# Minibinder design against a CHRD domain-containing protein from Oxalobacteraceae

Target sequence: MTGCGMMEKVGLGGSKPTTTTLSGANEVPAVTTKASGKSTITVADDRTVSGSVIIDDMVATAAHIHRGASGQNGPVMIPLSKTSDKVFSVPANTRLTDAQYADYKAGNLYVNVHSTAHPAGEIRVQLKP

Starting binder, 73 residues: SEVLIKKLKKRLDKIGKRIAKKKGMTFVPLPVEETKEYAVFPLEFRREVDGLNEYESINIKVRKKDLEKVLNQ

A model of the two together, with the target as the first chain:
Amino acid sequence: MTGCGMMEKVGLGGSKPTTTTLSGANEVPAVTTKASGKSTITVADDRTVSGSVIIDDMVATAAHIHRGASGQNGPVMIPLSKTSDKVFSVPANTRLTDAQYADYKAGNLYVNVHSTAHPAGEIRVQLKP
Amino acid sequence: SEVLIKKLKKRLDKIGKRIAKKKGMTFVPLPVEETKEYAVFPLEFRREVDGLNEYESINIKVRKKDLEKVLNQ
Repeated sequence: MTGCGMMEKVGLGGSKPTTTTLSGANEVPAVTTKASGKSTITVADDRTVSGSVIIDDMVATAAHIHRGASGQNGPVMIPLSKTSDKVFSVPANTRLTDAQYADYKAGNLYVNVHSTAHPAGEIRVQLKP
Repeated sequence: SEVLIKKLKKRLDKIGKRIAKKKGMTFVPLPVEETKEYAVFPLEFRREVDGLNEYESINIKVRKKDLEKVLNQ
């Protein structure tokens, strides 16, 4: 992580690592829930995908990366692996196809976490390019 | 209904396994995703390309009111 130098100010909104927040408000339709999550999912320039979702205040049944723009639902794309009680991770050695990478660059991929009460998803966030 | 969804899922997973075999891919079984009005049956596939896993999916969306009609085809 680079510090708050003059060069970093020129690059405002640059490529520093960002944790994003999953919430029920981002689901379609929106879900009223106390559950939340944080995503470190990263898509590299070579189209490889890594990182995890850490959930809070819910019992999850599954987590996936889906294709879909903000405000839309779409198909499962990549199932995440449950790597601990509250953590779902991108499987090792995962790469997007060219078409999927284009969707990522357009902001049209999201991750969500499903539960018994919300089989279509309880908390969600778009993957930010 | 829960019974109809389970029956259709079993049938669609068999179809998914046949598609995977024909395409040289691995079928990845996933649970049905339900809303109040719909059941969505994901058919998920995985292939290794240059040591990396790439995924494809087919999602079959059925109105719950149409489940019996679909099963009777």

The site spans a target loop carrying Asn93 and Arg95, a largely nonpolar stretch from Pro75 to Pro79, and a patch around His114 and Pro119. The binder's second strand meets the first two regions, with Asn53 making backbone hydrogen bonds to the loop, while a binder loop bearing Glu33 and Glu34 reaches the third. Every structure and outcome described here is a computational prediction, not a measurement.

## The second strand and the binder loop

Y55F is predicted to be neutral and is not kept. The binder's Phe55, like the tyrosine, lies against target Ile78, Pro79 and Thr94 and keeps a backbone hydrogen bond to Gln100. Binder Asn53 adds a hydrogen bond to the target's Ala92 backbone. The tyrosine hydroxyl appears dispensable.

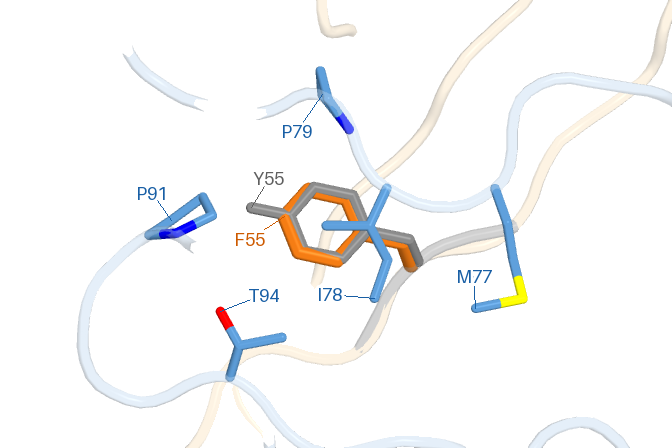
Y55F beside target Ile78, Pro79 and Thr94, with the old side chain gray, the new one orange and target residues blue. Only one of the repeated predictions is pictured each time, with dashes for its possible hydrogen bonds; a bond that most other predictions lack is treated as absent in the text.

With L30Q, computed binding goes up, and this mutant becomes the current lead. The binder's loop leucine rests against target Val76 and Pro79. Glutamine keeps Pro79 and hydrogen-bonds to His64, while binder Pro42 picks up the Val76 contact. The gain plausibly comes from giving the histidine a polar partner without leaving the valine uncovered.

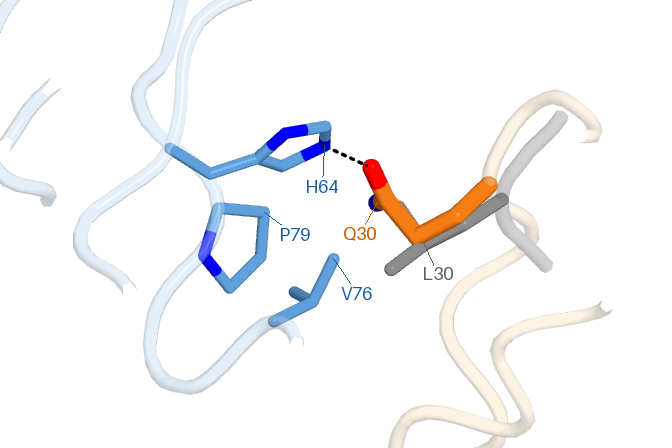
L30Q with target His64, Val76 and Pro79.

E54D weakens the modelled interaction and is dropped. On the second strand, binder Glu54 forms salt bridges with target Arg47 and Arg95 and lies along Arg95 and Thr97. Aspartate retains only the Arg95 salt bridge. It has the same charge but is one methylene shorter, which suggests that reach matters here.

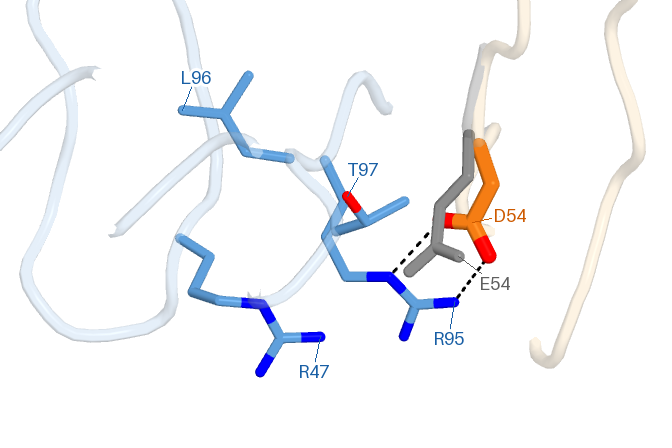
E54D with target Arg47, Arg95 and Thr97.

E33S is inferior to the current lead by the score. The binder's Glu33 sits against target His114, whereas serine loses that contact and only grazes Pro119 and Ala120. It is probably too short to cover the histidine.

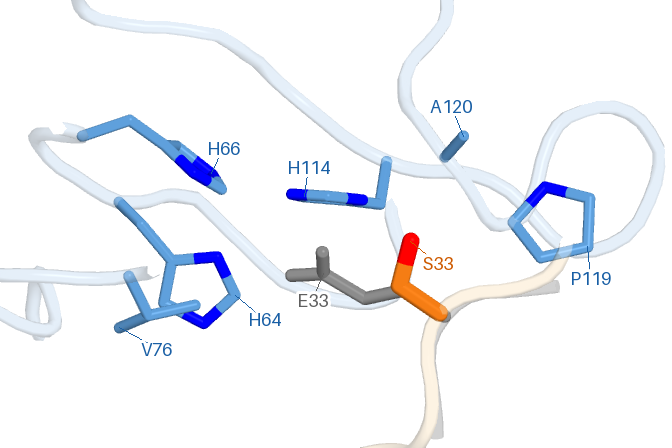
E33S near target His114, Pro119 and Ala120.

For E54R+Y55F, computed binding falls sharply. Binder Arg54 gives up the salt bridges and brings a positive charge close to target Arg95. Phe55 keeps the tyrosine's contacts and adds target Pro91, while binder Gln30 loses Pro79. Since Y55F alone is neutral in the starting design, the charge reversal is the likely cause.

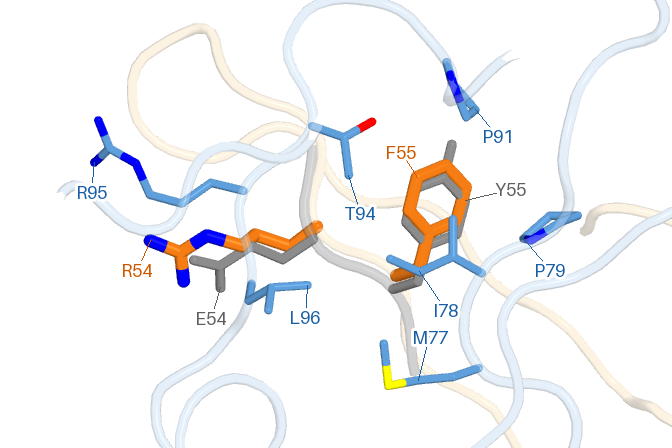
E54R+Y55F with target Ile78, Pro79, Pro91 and Arg95.

E34F is predicted to be harmful. Phenylalanine keeps the binder loop against target Pro119 and adds a backbone hydrogen bond with Ala120, and binder Glu33 gains a hydrogen bond to His64. These added contacts do not explain the decline.

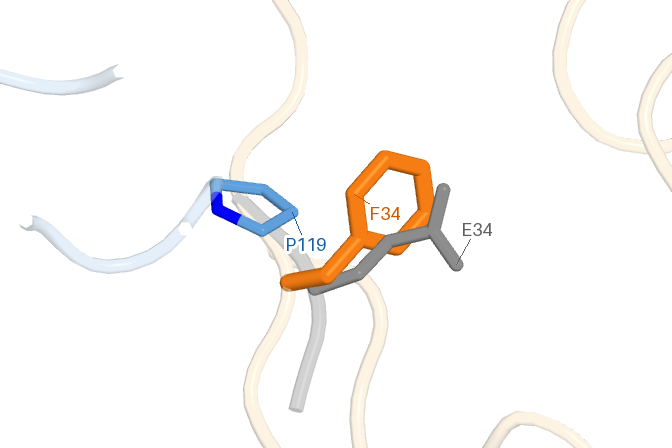
E34F beside target Pro119.

The modelled interaction gets much weaker with E33V+S57A. Binder Val33 still meets target His114, though without a carboxylate. On the second strand, Ser57 hydrogen-bonds to the backbone of target Val76, which alanine cannot do with its methyl group. Either loss of polarity could be responsible.

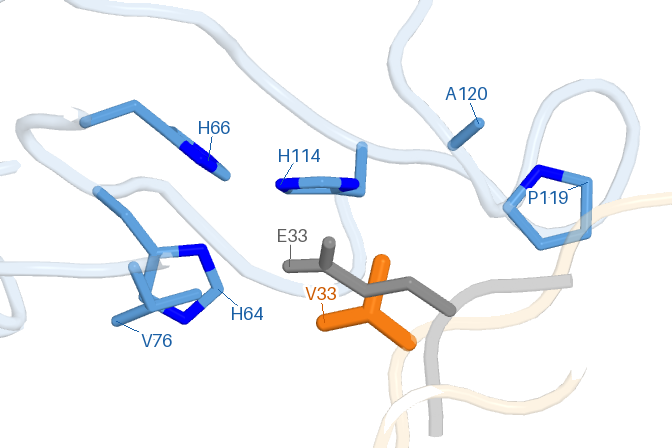
E33V near target His64, His66 and His114.

## Around target Pro75 to Pro79

S57M+N59S is predicted to be strongly deleterious. In the current lead, binder Ser57 and Asn59 both hydrogen-bond to the target's Val76 backbone, and Asn59 also lies against Pro75. Both bonds disappear: Met57 leans on Pro75 instead, and Ser59 only brushes it. Binder Glu33, Glu34 and Pro42 lose their target contacts too, suggesting a wider shift that cannot be assigned to either mutation.

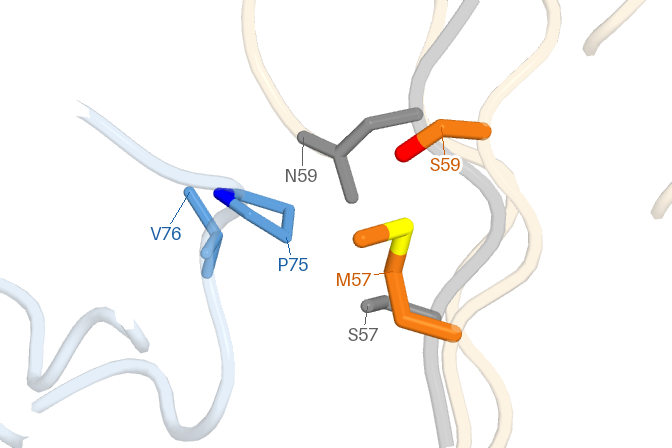
S57M+N59S with target Pro75 and Val76.

P42F sends computed binding far down. Position 42, on the binder's first strand, touches target Val76 with either residue, but the mutant loses the contact between binder Glu34 and target Pro119. The larger ring, or the loss of proline's backbone constraint, may displace the neighboring loop.

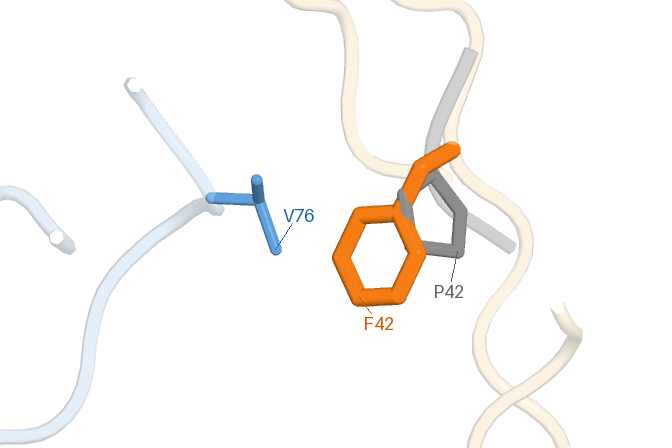
P42F beside target Val76.

V28I+E44F is far inferior by the score. In the binder loop, Ile28 makes firmer contact with target Pro79 than valine does. On the first strand, Phe44 spreads across target Val76, Met77, Ile78 and Pro79, where glutamate meets only Pro79. Crowding is a possible explanation, but the two mutations are not separated.

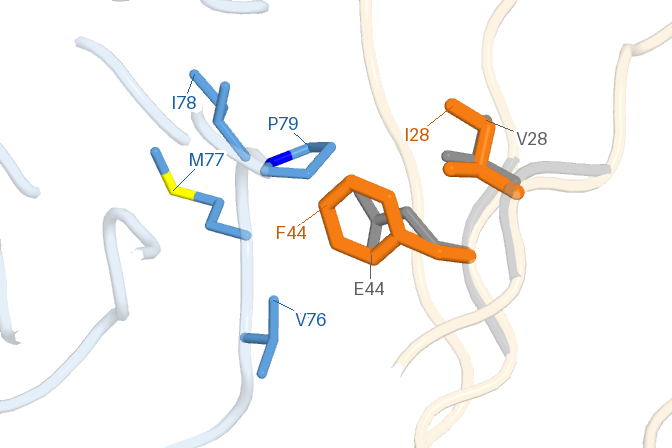
V28I+E44F along target Val76, Met77, Ile78 and Pro79.

Q30H makes the modelled interaction weaker. The binder's His30 preserves the hydrogen bond to target His64 and lies against His64 and Val76, but it leaves Pro79, and binder Pro42 loses Val76. The hydrogen bond alone thus seems insufficient, and a flexible amide may fit better than a rigid ring.

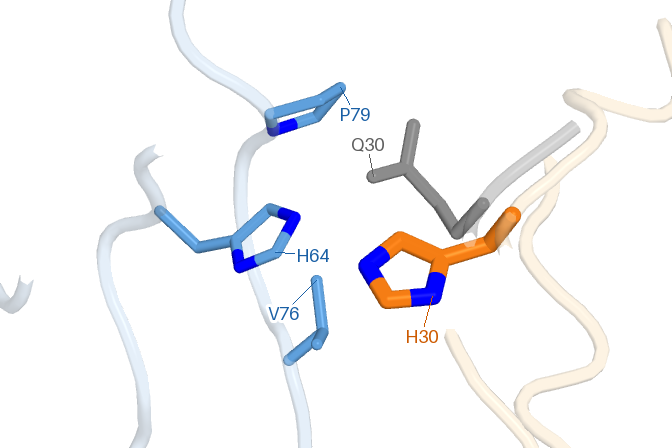
Q30H with target His64, Val76 and Pro79.

E44Y is predicted to be very harmful. Binder Tyr44 extends beyond the glutamate's Pro79 contact to target Val76 and Met77, hydrogen-bonding to the Met77 backbone. Binder Leu52 gains target Thr48, but Pro42 loses Val76 and Tyr55 loses Ile78. Together with the Phe44 mutant, this suggests that an aromatic ring is too bulky here.

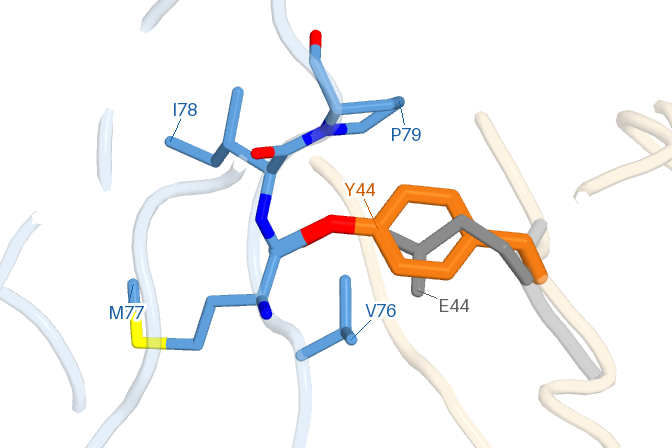
E44Y along target Val76, Met77 and Pro79.

With Y55R, computed binding drops steeply, and the binder cannot be placed reliably on the target. Arginine's contacts are therefore unknown. Tyrosine and phenylalanine both put a ring against target Ile78 and Pro79, and a flexible, charged side chain is presumably a poor match for that nonpolar surface.

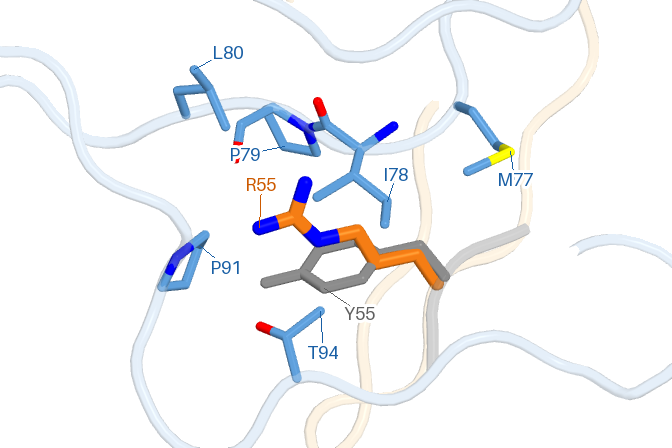
Y55R, laid onto the earlier design's pose, near target Ile78, Pro79 and Thr94.

## The binder loop and both strands

E34A+N59Q is predicted to be beneficial and becomes the current lead, retaining L30Q. Binder Ala34 only skims target Pro119 and Ala120, where glutamate lies against Pro119. Gln59 stays on target Pro75 but lacks the asparagine's hydrogen bond to Val76. The contacts do not account for the gain, and neither mutation can be credited alone.

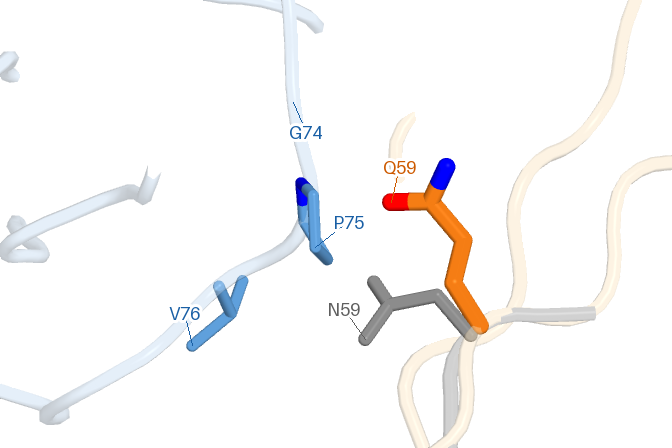
N59Q beside target Gly74, Pro75 and Val76.

E33I+Q59I greatly weakens the modelled interaction. Binder Ile33 keeps target His114 and adds Ala120, while Ile59 remains against Pro75. Both mutations replace a polar side chain with a branched nonpolar one, which may suit these surroundings poorly despite the retained contacts. Their shares of the loss are unknown.

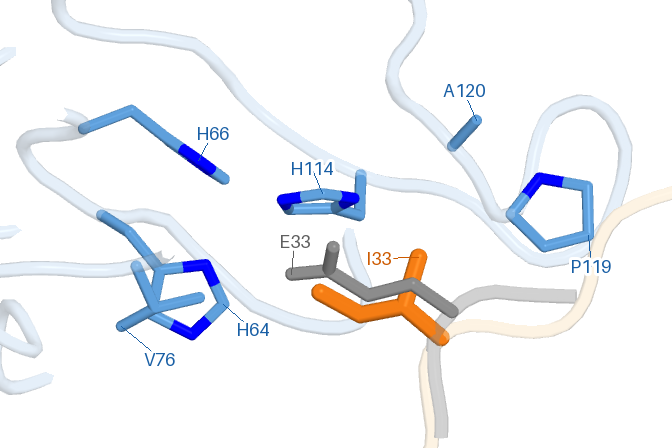
E33I near target His114, Pro119 and Ala120.

E44L raises computed binding and joins the current lead. At this stage binder Glu44 touches target Val76, and leucine covers both Val76 and Pro79. Binder Gln30 gives up Pro79 and Tyr55 gives up Thr94. Leucine likely succeeds by replacing a charge on a nonpolar patch without the bulk of an aromatic ring.

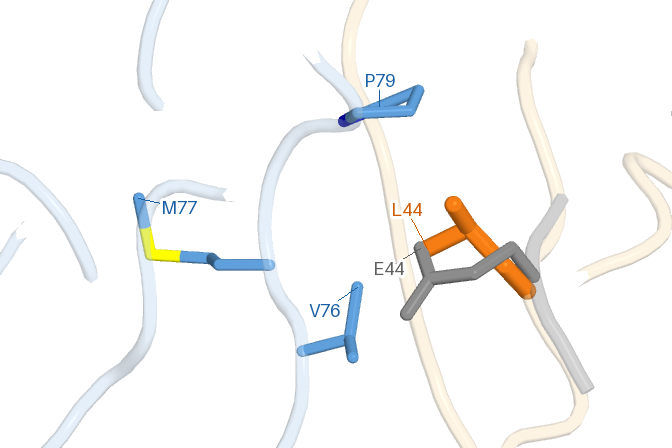
E44L with target Val76, Met77 and Pro79.

E2M+D50G is predicted to be harmless but brings no gain, so it is not kept. Position 2, in the binder's first helix, has no lasting target contact as either residue. Binder Asp50, which forms a salt bridge with target Arg95 in the starting design, only grazes it in the current lead, so glycine probably gives up little.

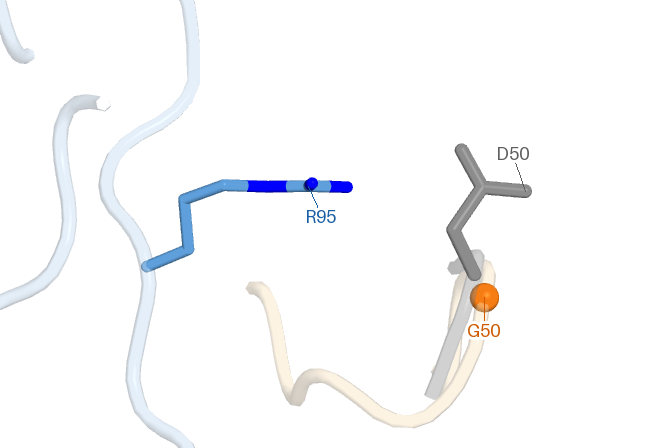
D50G near target Arg95.

## What this target wants from a binder

The best design carries L30Q+E34A+E44L+N59Q. It is far superior to the start by the score, and its interface is predicted with confidence.

Final sequence: SEVLIKKLKKRLDKIGKRIAKKKGMTFVPQPVEATKEYAVFPLLFRREVDGLNEYESIQIKVRKKDLEKVLNQ

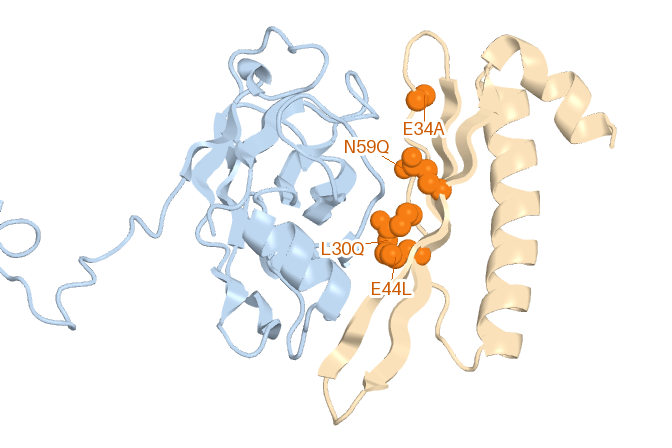
The final complex, with the target pale blue, the binder pale orange and side chains that differ from the start as orange spheres.

At the target's Asn93 to Arg95 loop, the predictions favor keeping the backbone hydrogen bonds of binder Val49 and Asn53, with Glu54 reaching both Arg47 and Arg95. A shorter acid fares worse, and a positive charge appears especially costly.

Along target Val76 to Pro79, they favor nonpolar side chains of suitable size: tyrosine or phenylalanine at binder position 55, leucine at 44 and proline at 42. They argue against arginine at 55 and aromatic rings at 42 or 44, even where those rings add contacts.

Around that patch, they favor polar binder residues: Gln30 for target His64, Glu33 for His114 and Ser57 for the Val76 backbone, although Ser57 is only ever changed alongside another residue. Ala34 near target Pro119 and Gln59 against Pro75 are supported as a pair. The substitutions to avoid in these regions are histidine at 30, serine at 33, phenylalanine at 34 and, on the less certain evidence of double mutants, nonpolar residues at 33, 57 and 59.